# Side-chain replacements in a minibinder against a carboxymuconolactone decarboxylase-like protein

A helical glycine, with no side chain to cover its backbone, lay between two glutamates at this binding site. The target was a carboxymuconolactone decarboxylase-like domain-containing protein from Pseudomonadota, and its partner was a 94-residue minibinder.

Target sequence: MEDLDHYEAIPEFNRLRNEVLWGDVWKQTELSLRDRSLVTCAILGALGKTSELEYHMGLGIENGLTPDELRGLVVQLAIYSGWPNGVAAAKAGLAIFKADSQKSE

Starting binder sequence: SLEELEERIEELAERIEELAERIGPEGVEAIGGYLAIAIAVTVSELSPNAINGYASRLERRAGELSPELGELVRELARLRREYARRKHEAEAAQ

Computed backbone of the complex, before any changes:
Amino acid sequence: MEDLDHYEAIPEFNRLRNEVLWGDVWKQTELSLRDRSLVTCAILGALGKTSELEYHMGLGIENGLTPDELRGLVVQLAIYSGWPNGVAAAKAGLAIFKADSQKSE
Amino acid sequence: SLEELEERIEELAERIEELAERIGPEGVEAIGGYLAIAIAVTVSELSPNAINGYASRLERRAGELSPELGELVRELARLRREYARRKHEAEAAQ
């Protein structure tokens, strides 16, 4: 799903990623996949983890978030976690926002 | 080169859209929604990790498509993974 070099270098980290993160937590139903993605994106954006945010915005789209909802997330982050975090989040989503704009043609 | 590979990726994305149109409304709908975004993203604007994420998403949906569309979508994913690998290597060499 993503570049796994750092996970493969640490086999137990990779095993926990596969078995606990993806195999358990992401399969729990208290949050829908869509809602879990939105929460994950918000946390990553607020913590300034822009590279991970870029990845998770893409997964969020697969899980049912729309580009407009991600635009709303960017605005929410700018207001509640600081304007620079909003700028970084906008950049992390830019490929999606451009593709969405071109598709709307 | 990375630029040549990107051009091949873009050409393949266009061929997928053209094939969907030739199939008709059913074909266009099959690659709509999320999949339309996943096909349209520009790989040079993405990190290697994000590129691989989109490739995985294409792979998961390819089996739900007609044989012809699915085959092209799988090839798109393959080329994108190769692009991500080369981009990662180029960045590591700096």

All structures were predicted, and each effect came from comparing computed interfaces, with nothing measured.

In the starting model, binder Tyr54 rested on that glycine, target Gly58. On one side, binder Ser47 hydrogen bonded to target Glu54; on the other, binder Arg57 and Arg60 formed salt bridges with target Glu62. Binder Val41, Glu45 and Leu46, all in a loop, met the target around Ala95 and Lys98. Each design below made one replacement in the running best, initially this starting binder.

## Gly53Tyr

Gly53Tyr, in binder helix 4, lowered predicted affinity and was set aside. The glycine had only grazed target Met1 and Tyr55, and the tyrosine variant could not be placed reliably on the target. There may have been too little room for a ring.

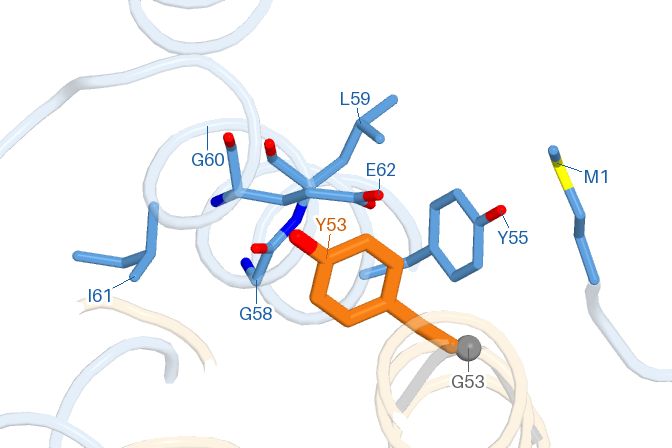
Gly53Tyr laid onto the earlier pose, with the old residue gray, the new one orange and target residues, including Met1, Tyr55 and Gly58, blue. Each close-up shows one of several predicted models, with close polar atoms joined by dashes; only those that persist from model to model count as bonds in the text.

## Tyr34Trp

Tyr34Trp, in binder helix 3, was expected to help, and this design became the running best. Both rings lay against target Ile61 and Glu62. The unchanged partners left the gain unexplained, although the broader indole may have covered the isoleucine and the glutamate's carbon chain more fully.

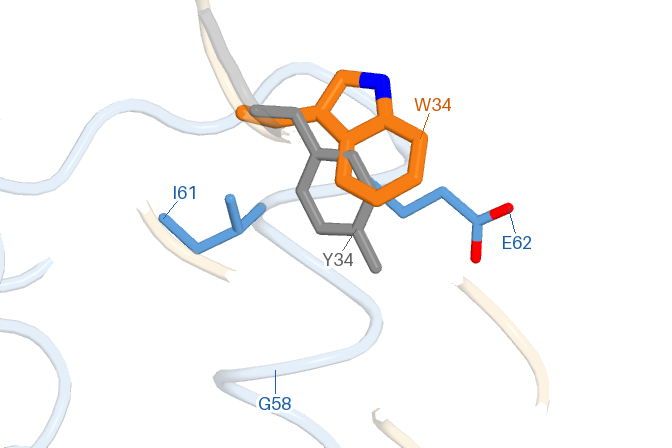
Tyr34Trp beside target Gly58, Ile61 and Glu62.

## Ser47Ala

The modelled interaction became much weaker with Ser47Ala. This loop serine had hydrogen bonded to target Glu54 through both backbone and side chain, whereas the alanine design had no dependable binding pose. Removing the hydroxyl probably undid a grip well suited to a carboxylate, and serine stayed.

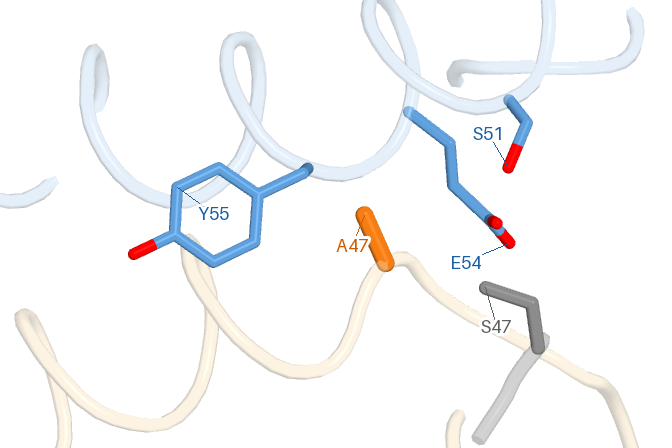
Ser47Ala overlaid on the earlier pose, near target Ser51, Glu54 and Tyr55.

## His88Arg

His88Arg, in binder helix 5, left predicted affinity about where it was and was not carried forward. Histidine had made no consistent contact with the target, and arginine merely brushed target Asp3. Binder Leu46 also lost its packing against target Glu54, with little net consequence.

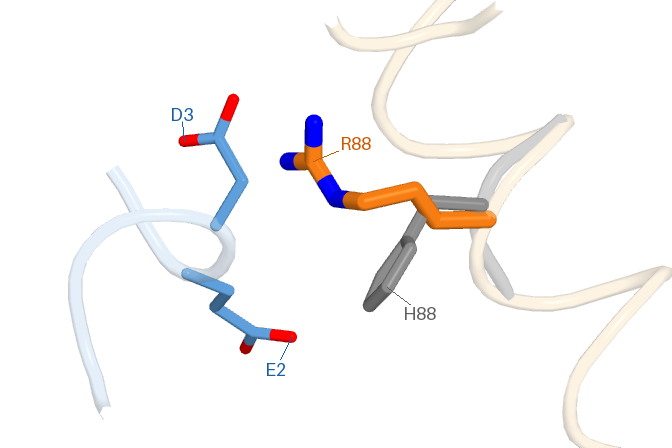
His88Arg with target Glu2 and Asp3.

## Ala40Arg

Predicted affinity rose with Ala40Arg, which joined Trp34 in the running best. From binder helix 3, alanine had scarcely reached target Ala99, Gln102 and Lys103. Arginine lay against Ala99 and Lys103 and hydrogen bonded to the backbone of Gln102. Its length apparently bridged the gap, providing both nonpolar contact and a hydrogen-bond donor where the target helix gave way to a loop.

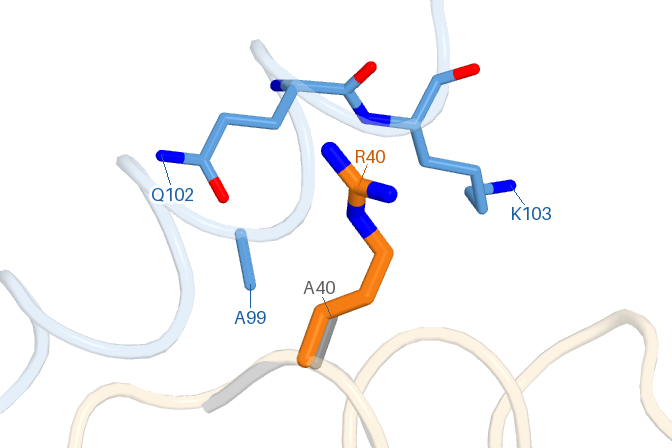
Ala40Arg beside target Ala99, Gln102 and Lys103.

## Arg40Ser

Arg40Ser was expected to hurt badly, so arginine remained. Its packing against target Ala99 and Lys103 and its bond to the Gln102 backbone gave way to an uncertain pose. Serine can hydrogen bond but, like alanine, is short, which suggested that this position needed reach.

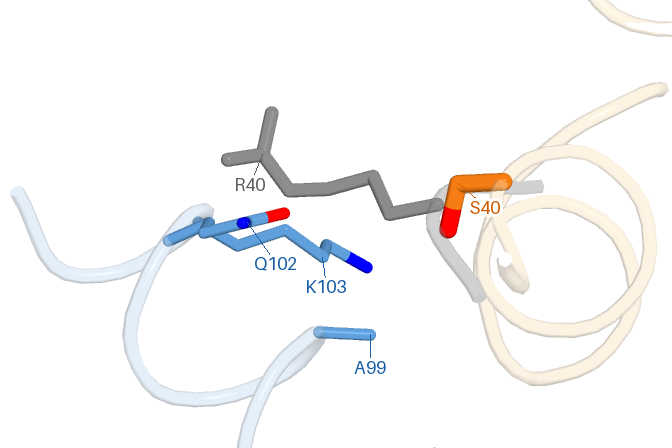
Arg40Ser with target Ala99, Gln102 and Lys103.

## Arg60Glu

With Arg60Glu, in binder helix 4, predicted affinity fell sharply, and the design was dropped. The salt bridge to target Glu62 was replaced by a close approach of negative charges, a likely source of repulsion. Nearby, binder Arg57 lost its hydrogen bond to the backbone of target Tyr55 and its contact with target Leu59.

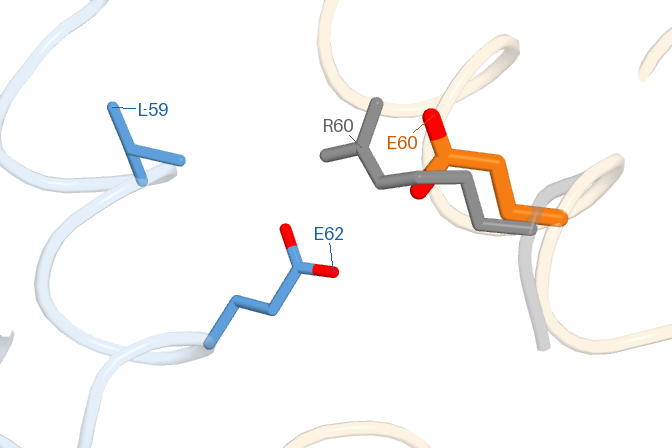
Arg60Glu near target Leu59 and Glu62.

## Leu46Tyr

Leu46Tyr greatly weakened the modelled interaction and was not kept. The loop leucine had nestled against target Glu54 and Ala95, but no convincing arrangement emerged with tyrosine. A longer, rigid side chain with a polar tip may have fitted that space poorly.

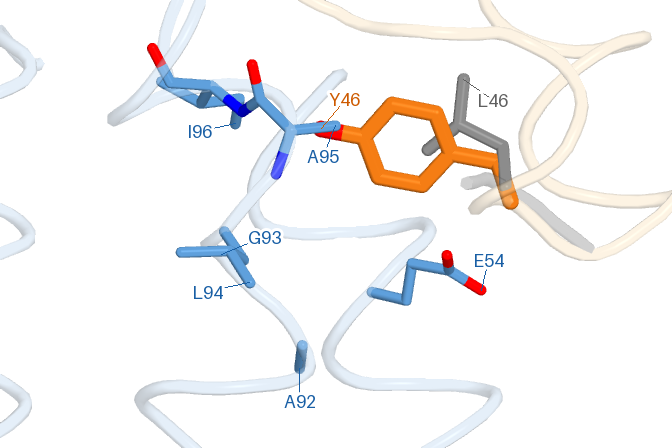
Leu46Tyr superimposed on the earlier pose, with target residues including Glu54, Ala95 and Ile96.

## Gly53Leu

A large drop in predicted affinity followed Gly53Leu, and glycine was retained. Where glycine had only skimmed target Tyr55, leucine pressed against target Tyr55, Gly58 and Leu59. However, binder Ile37 lost its packing against target Ile61, and binder Arg57 lost both its bond to the target's Tyr55 backbone and its contact with Gly58. Taken with the tyrosine result, this suggested that bulk here pushed neighbouring parts of the interface apart, even when it made contacts of its own.

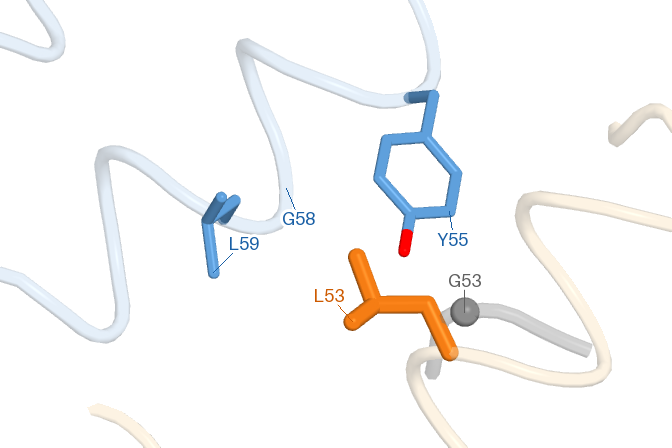
Gly53Leu beside target Tyr55, Gly58 and Leu59.

## Arg60Tyr

Arg60Tyr made the modelled interaction far weaker and was discarded. Tyrosine gave up the salt bridge to target Glu62 and found no lasting contact in return. Binder Ile37 also came away from target Ile61, and binder Arg57 lost its bond to the backbone of target Tyr55. Since both neutral and acidic replacements fared poorly, the positive charge itself probably mattered.

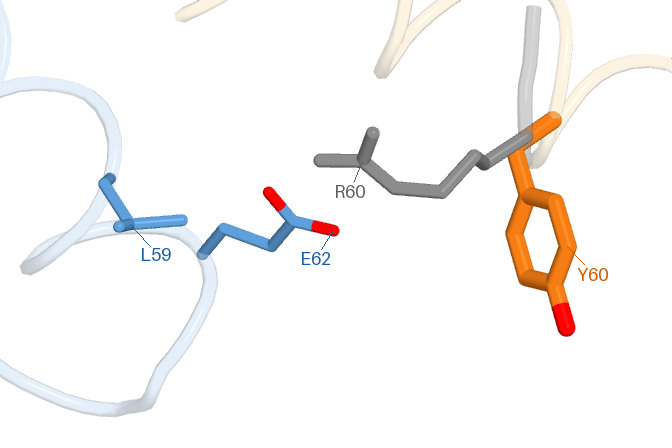
Arg60Tyr with target Leu59 and Glu62.

## Arg57Leu

Arg57Leu, in binder helix 4, was expected to make little difference, and the running best kept arginine. Leucine preserved the packing against target Leu59 and Glu62, but not the Glu62 salt bridge, the Tyr55 backbone bond or the Gly58 contact. Binder Ile37 also lost contact with target Ile61. Nonpolar packing may therefore have supplied much of the value of position 57, whereas position 60 seemed to depend on charge.

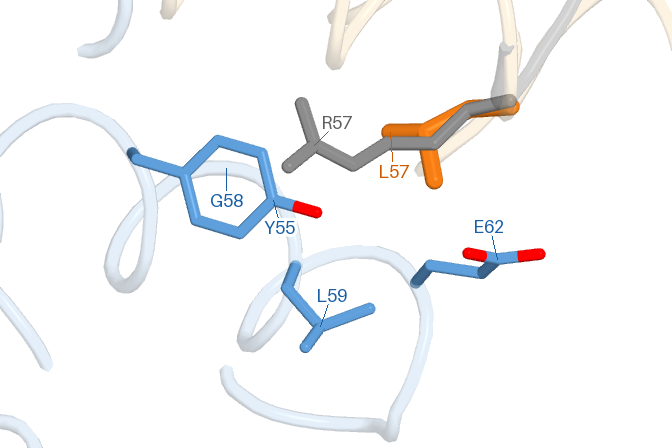
Arg57Leu among target Tyr55, Gly58, Leu59 and Glu62.

## Arg81Phe

Predicted affinity fell steeply with Arg81Phe, in binder helix 5, and the replacement was left out. The variant had no reliable pose, yet the arginine had made no regular contact with the target. Interface contacts did not explain this result.

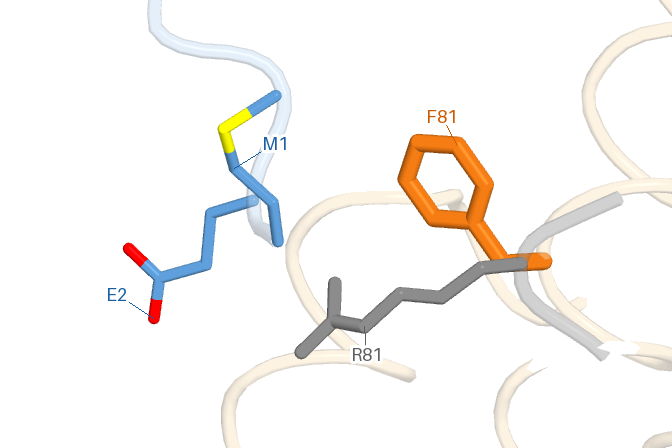
Arg81Phe laid onto the earlier pose, with target Met1 and Glu2.

## Arg81Lys

Arg81Lys was expected to hurt severely, so arginine stayed. Lysine conserved the charge of a residue with no stable target partner, but the binder's placement still became uncertain. Arginine's particular shape or hydrogen bonding may have supported the binder's own fold, though the contacts could not establish that.

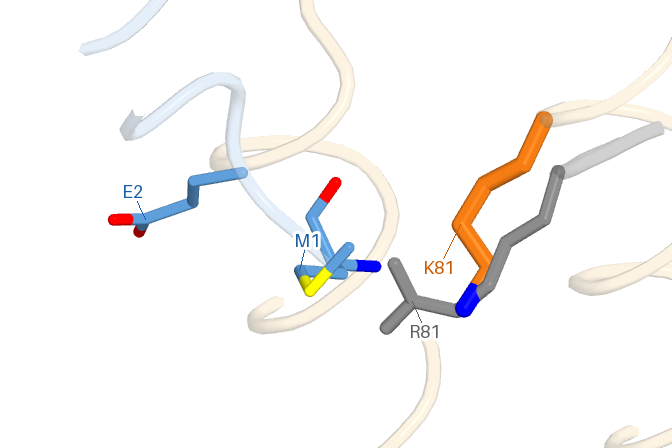
Arg81Lys overlaid on the earlier pose, with target Met1 and Glu2.

## Val41Phe

The modelled interaction weakened greatly with Val41Phe, which was not adopted. Valine, in the loop after binder helix 3, had sat against target Ala95, while phenylalanine yielded no trustworthy pose. A close fit against so small a target residue plausibly left no space for a ring.

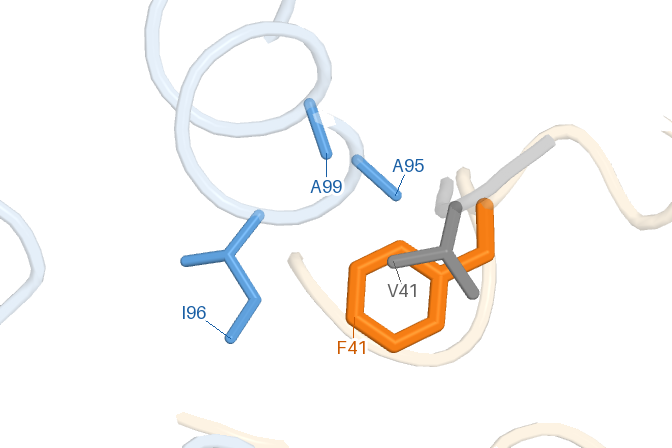
Val41Phe near target Ala95, Ile96 and Ala99.

## Tyr54Leu

Tyr54Leu, in binder helix 4, brought a large fall in predicted affinity and was set aside. Tyrosine had covered target Gly58, and with leucine the complex was poorly defined. A flat ring can lie close to the backbone exposed at a glycine, a fit that branched leucine probably could not reproduce.

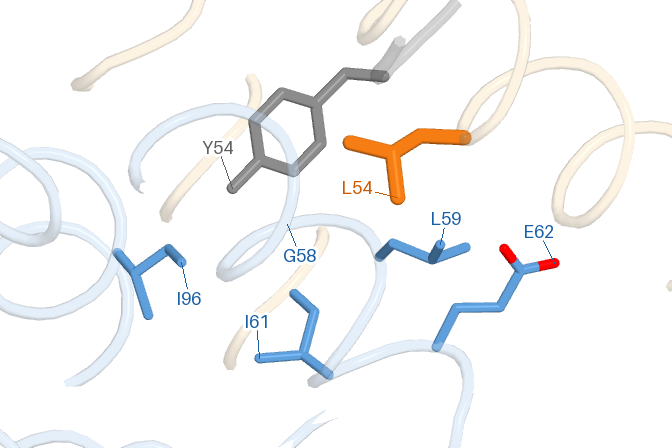
Tyr54Leu superimposed on the earlier pose, with target residues including Gly58, Ile61 and Ile96.

## Ala38Tyr

Ala38Tyr, in binder helix 3, strengthened the modelled interaction and entered the running best alongside Trp34 and Arg40. Alanine had lacked any persistent target contact. Tyrosine packed against target Gly58 and Ile61 and hydrogen bonded to the Gly58 backbone, so both ring and hydroxyl appeared useful.

Its surroundings shifted too. Binder Ile37 gained contacts with target Ala99 and Asp100, while binder Leu46 lost its contact with target Glu54. Binder Arg57 left target Gly58 and moved its hydrogen bond from the backbone of target Tyr55 to the side chain. The gain may have reflected this wider adjustment as well.

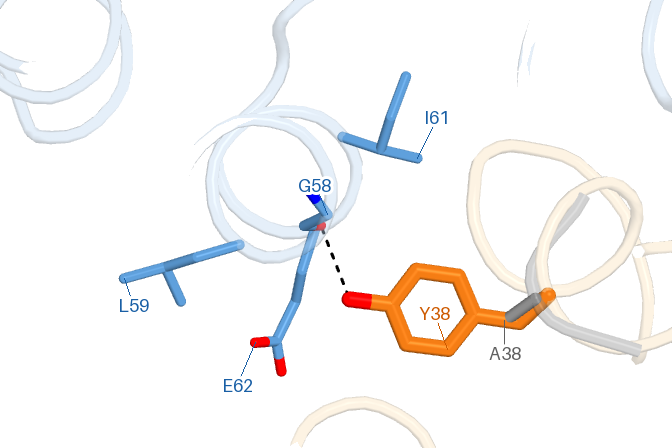
Ala38Tyr beside target Gly58, Leu59, Ile61 and Glu62.

## Ile37Asn

Ile37Asn, in binder helix 3, was expected to hurt greatly and was dropped. Isoleucine had fitted against target Ile61, Pro67, Ile96, Ala99 and Asp100, whereas the asparagine design could not be positioned with confidence. A polar amide was probably a poor match for this largely hydrophobic patch, despite its similar size.

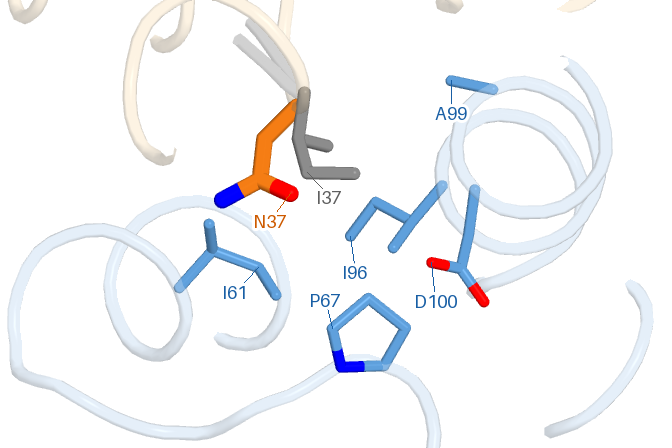
Ile37Asn laid onto the earlier pose, among target Ile61, Pro67, Ile96, Ala99 and Asp100.

## Tyr54Thr

With Tyr54Thr, predicted affinity fell far below that of the running best, and tyrosine was kept. In place of the ring's contact with target Gly58, the prediction offered no settled pose. Neither threonine nor leucine had substituted for tyrosine, consistent with a need for its reach and flat face.

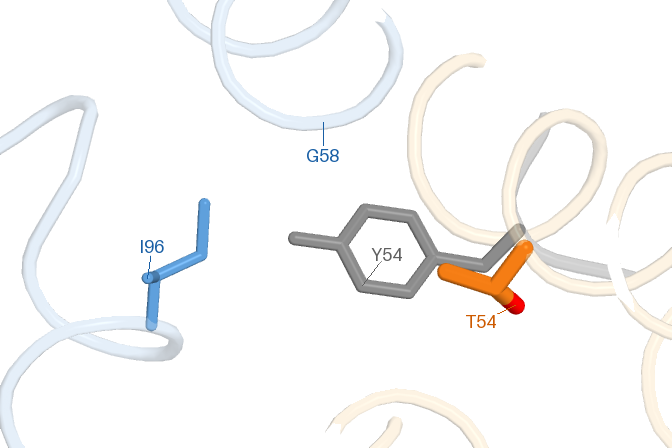
Tyr54Thr with target Gly58 and Ile96.

## Tyr34Trp/Ala38Tyr/Ala40Arg

The best design overall was Tyr34Trp/Ala38Tyr/Ala40Arg, whose modelled interaction was far stronger than the starting binder's and whose interface was predicted with confidence. All three replacements lay in binder helix 3, and each had raised predicted affinity when added. In this model, binder Arg40 still lay against target Lys103, but its hydrogen bond went to the backbone of target Ala99.

Final binder sequence: SLEELEERIEELAERIEELAERIGPEGVEAIGGWLAIYIRVTVSELSPNAINGYASRLERRAGELSPELGELVRELARLRREYARRKHEAEAAQ

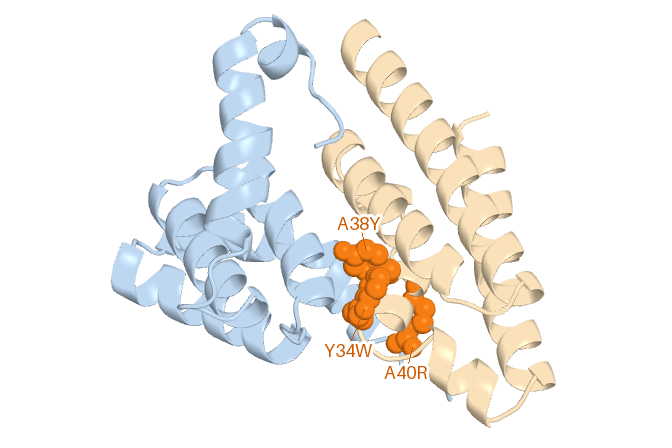
The whole final complex, with the target pale blue, the binder pale orange and the side chains of Tyr34Trp/Ala38Tyr/Ala40Arg as orange spheres.

Around target Gly58 and Ile61, the predictions favored aromatic binder residues: tryptophan at 34 and tyrosine at 38 and 54. Beside them, they favored hydrophobic Ile37 for the patch around target Pro67 and Ile96, and a long arginine at 40 to reach the target backbone near Ala99. The preferred partners for the glutamates were binder Ser47, with its hydroxyl on target Glu54, and binder Arg60, with its positive charge at target Glu62. Binder position 57 tolerated leucine and position 88 tolerated arginine.

The predictions disfavored bulk at binder Gly53, rings in place of the loop's Val41 and Leu46, a polar amide at 37, shorter side chains at 40 or 54, and loss of the hydroxyl at 47 or the positive charge at 60. They also favored leaving binder Arg81 intact, even though it had no steady partner on the target.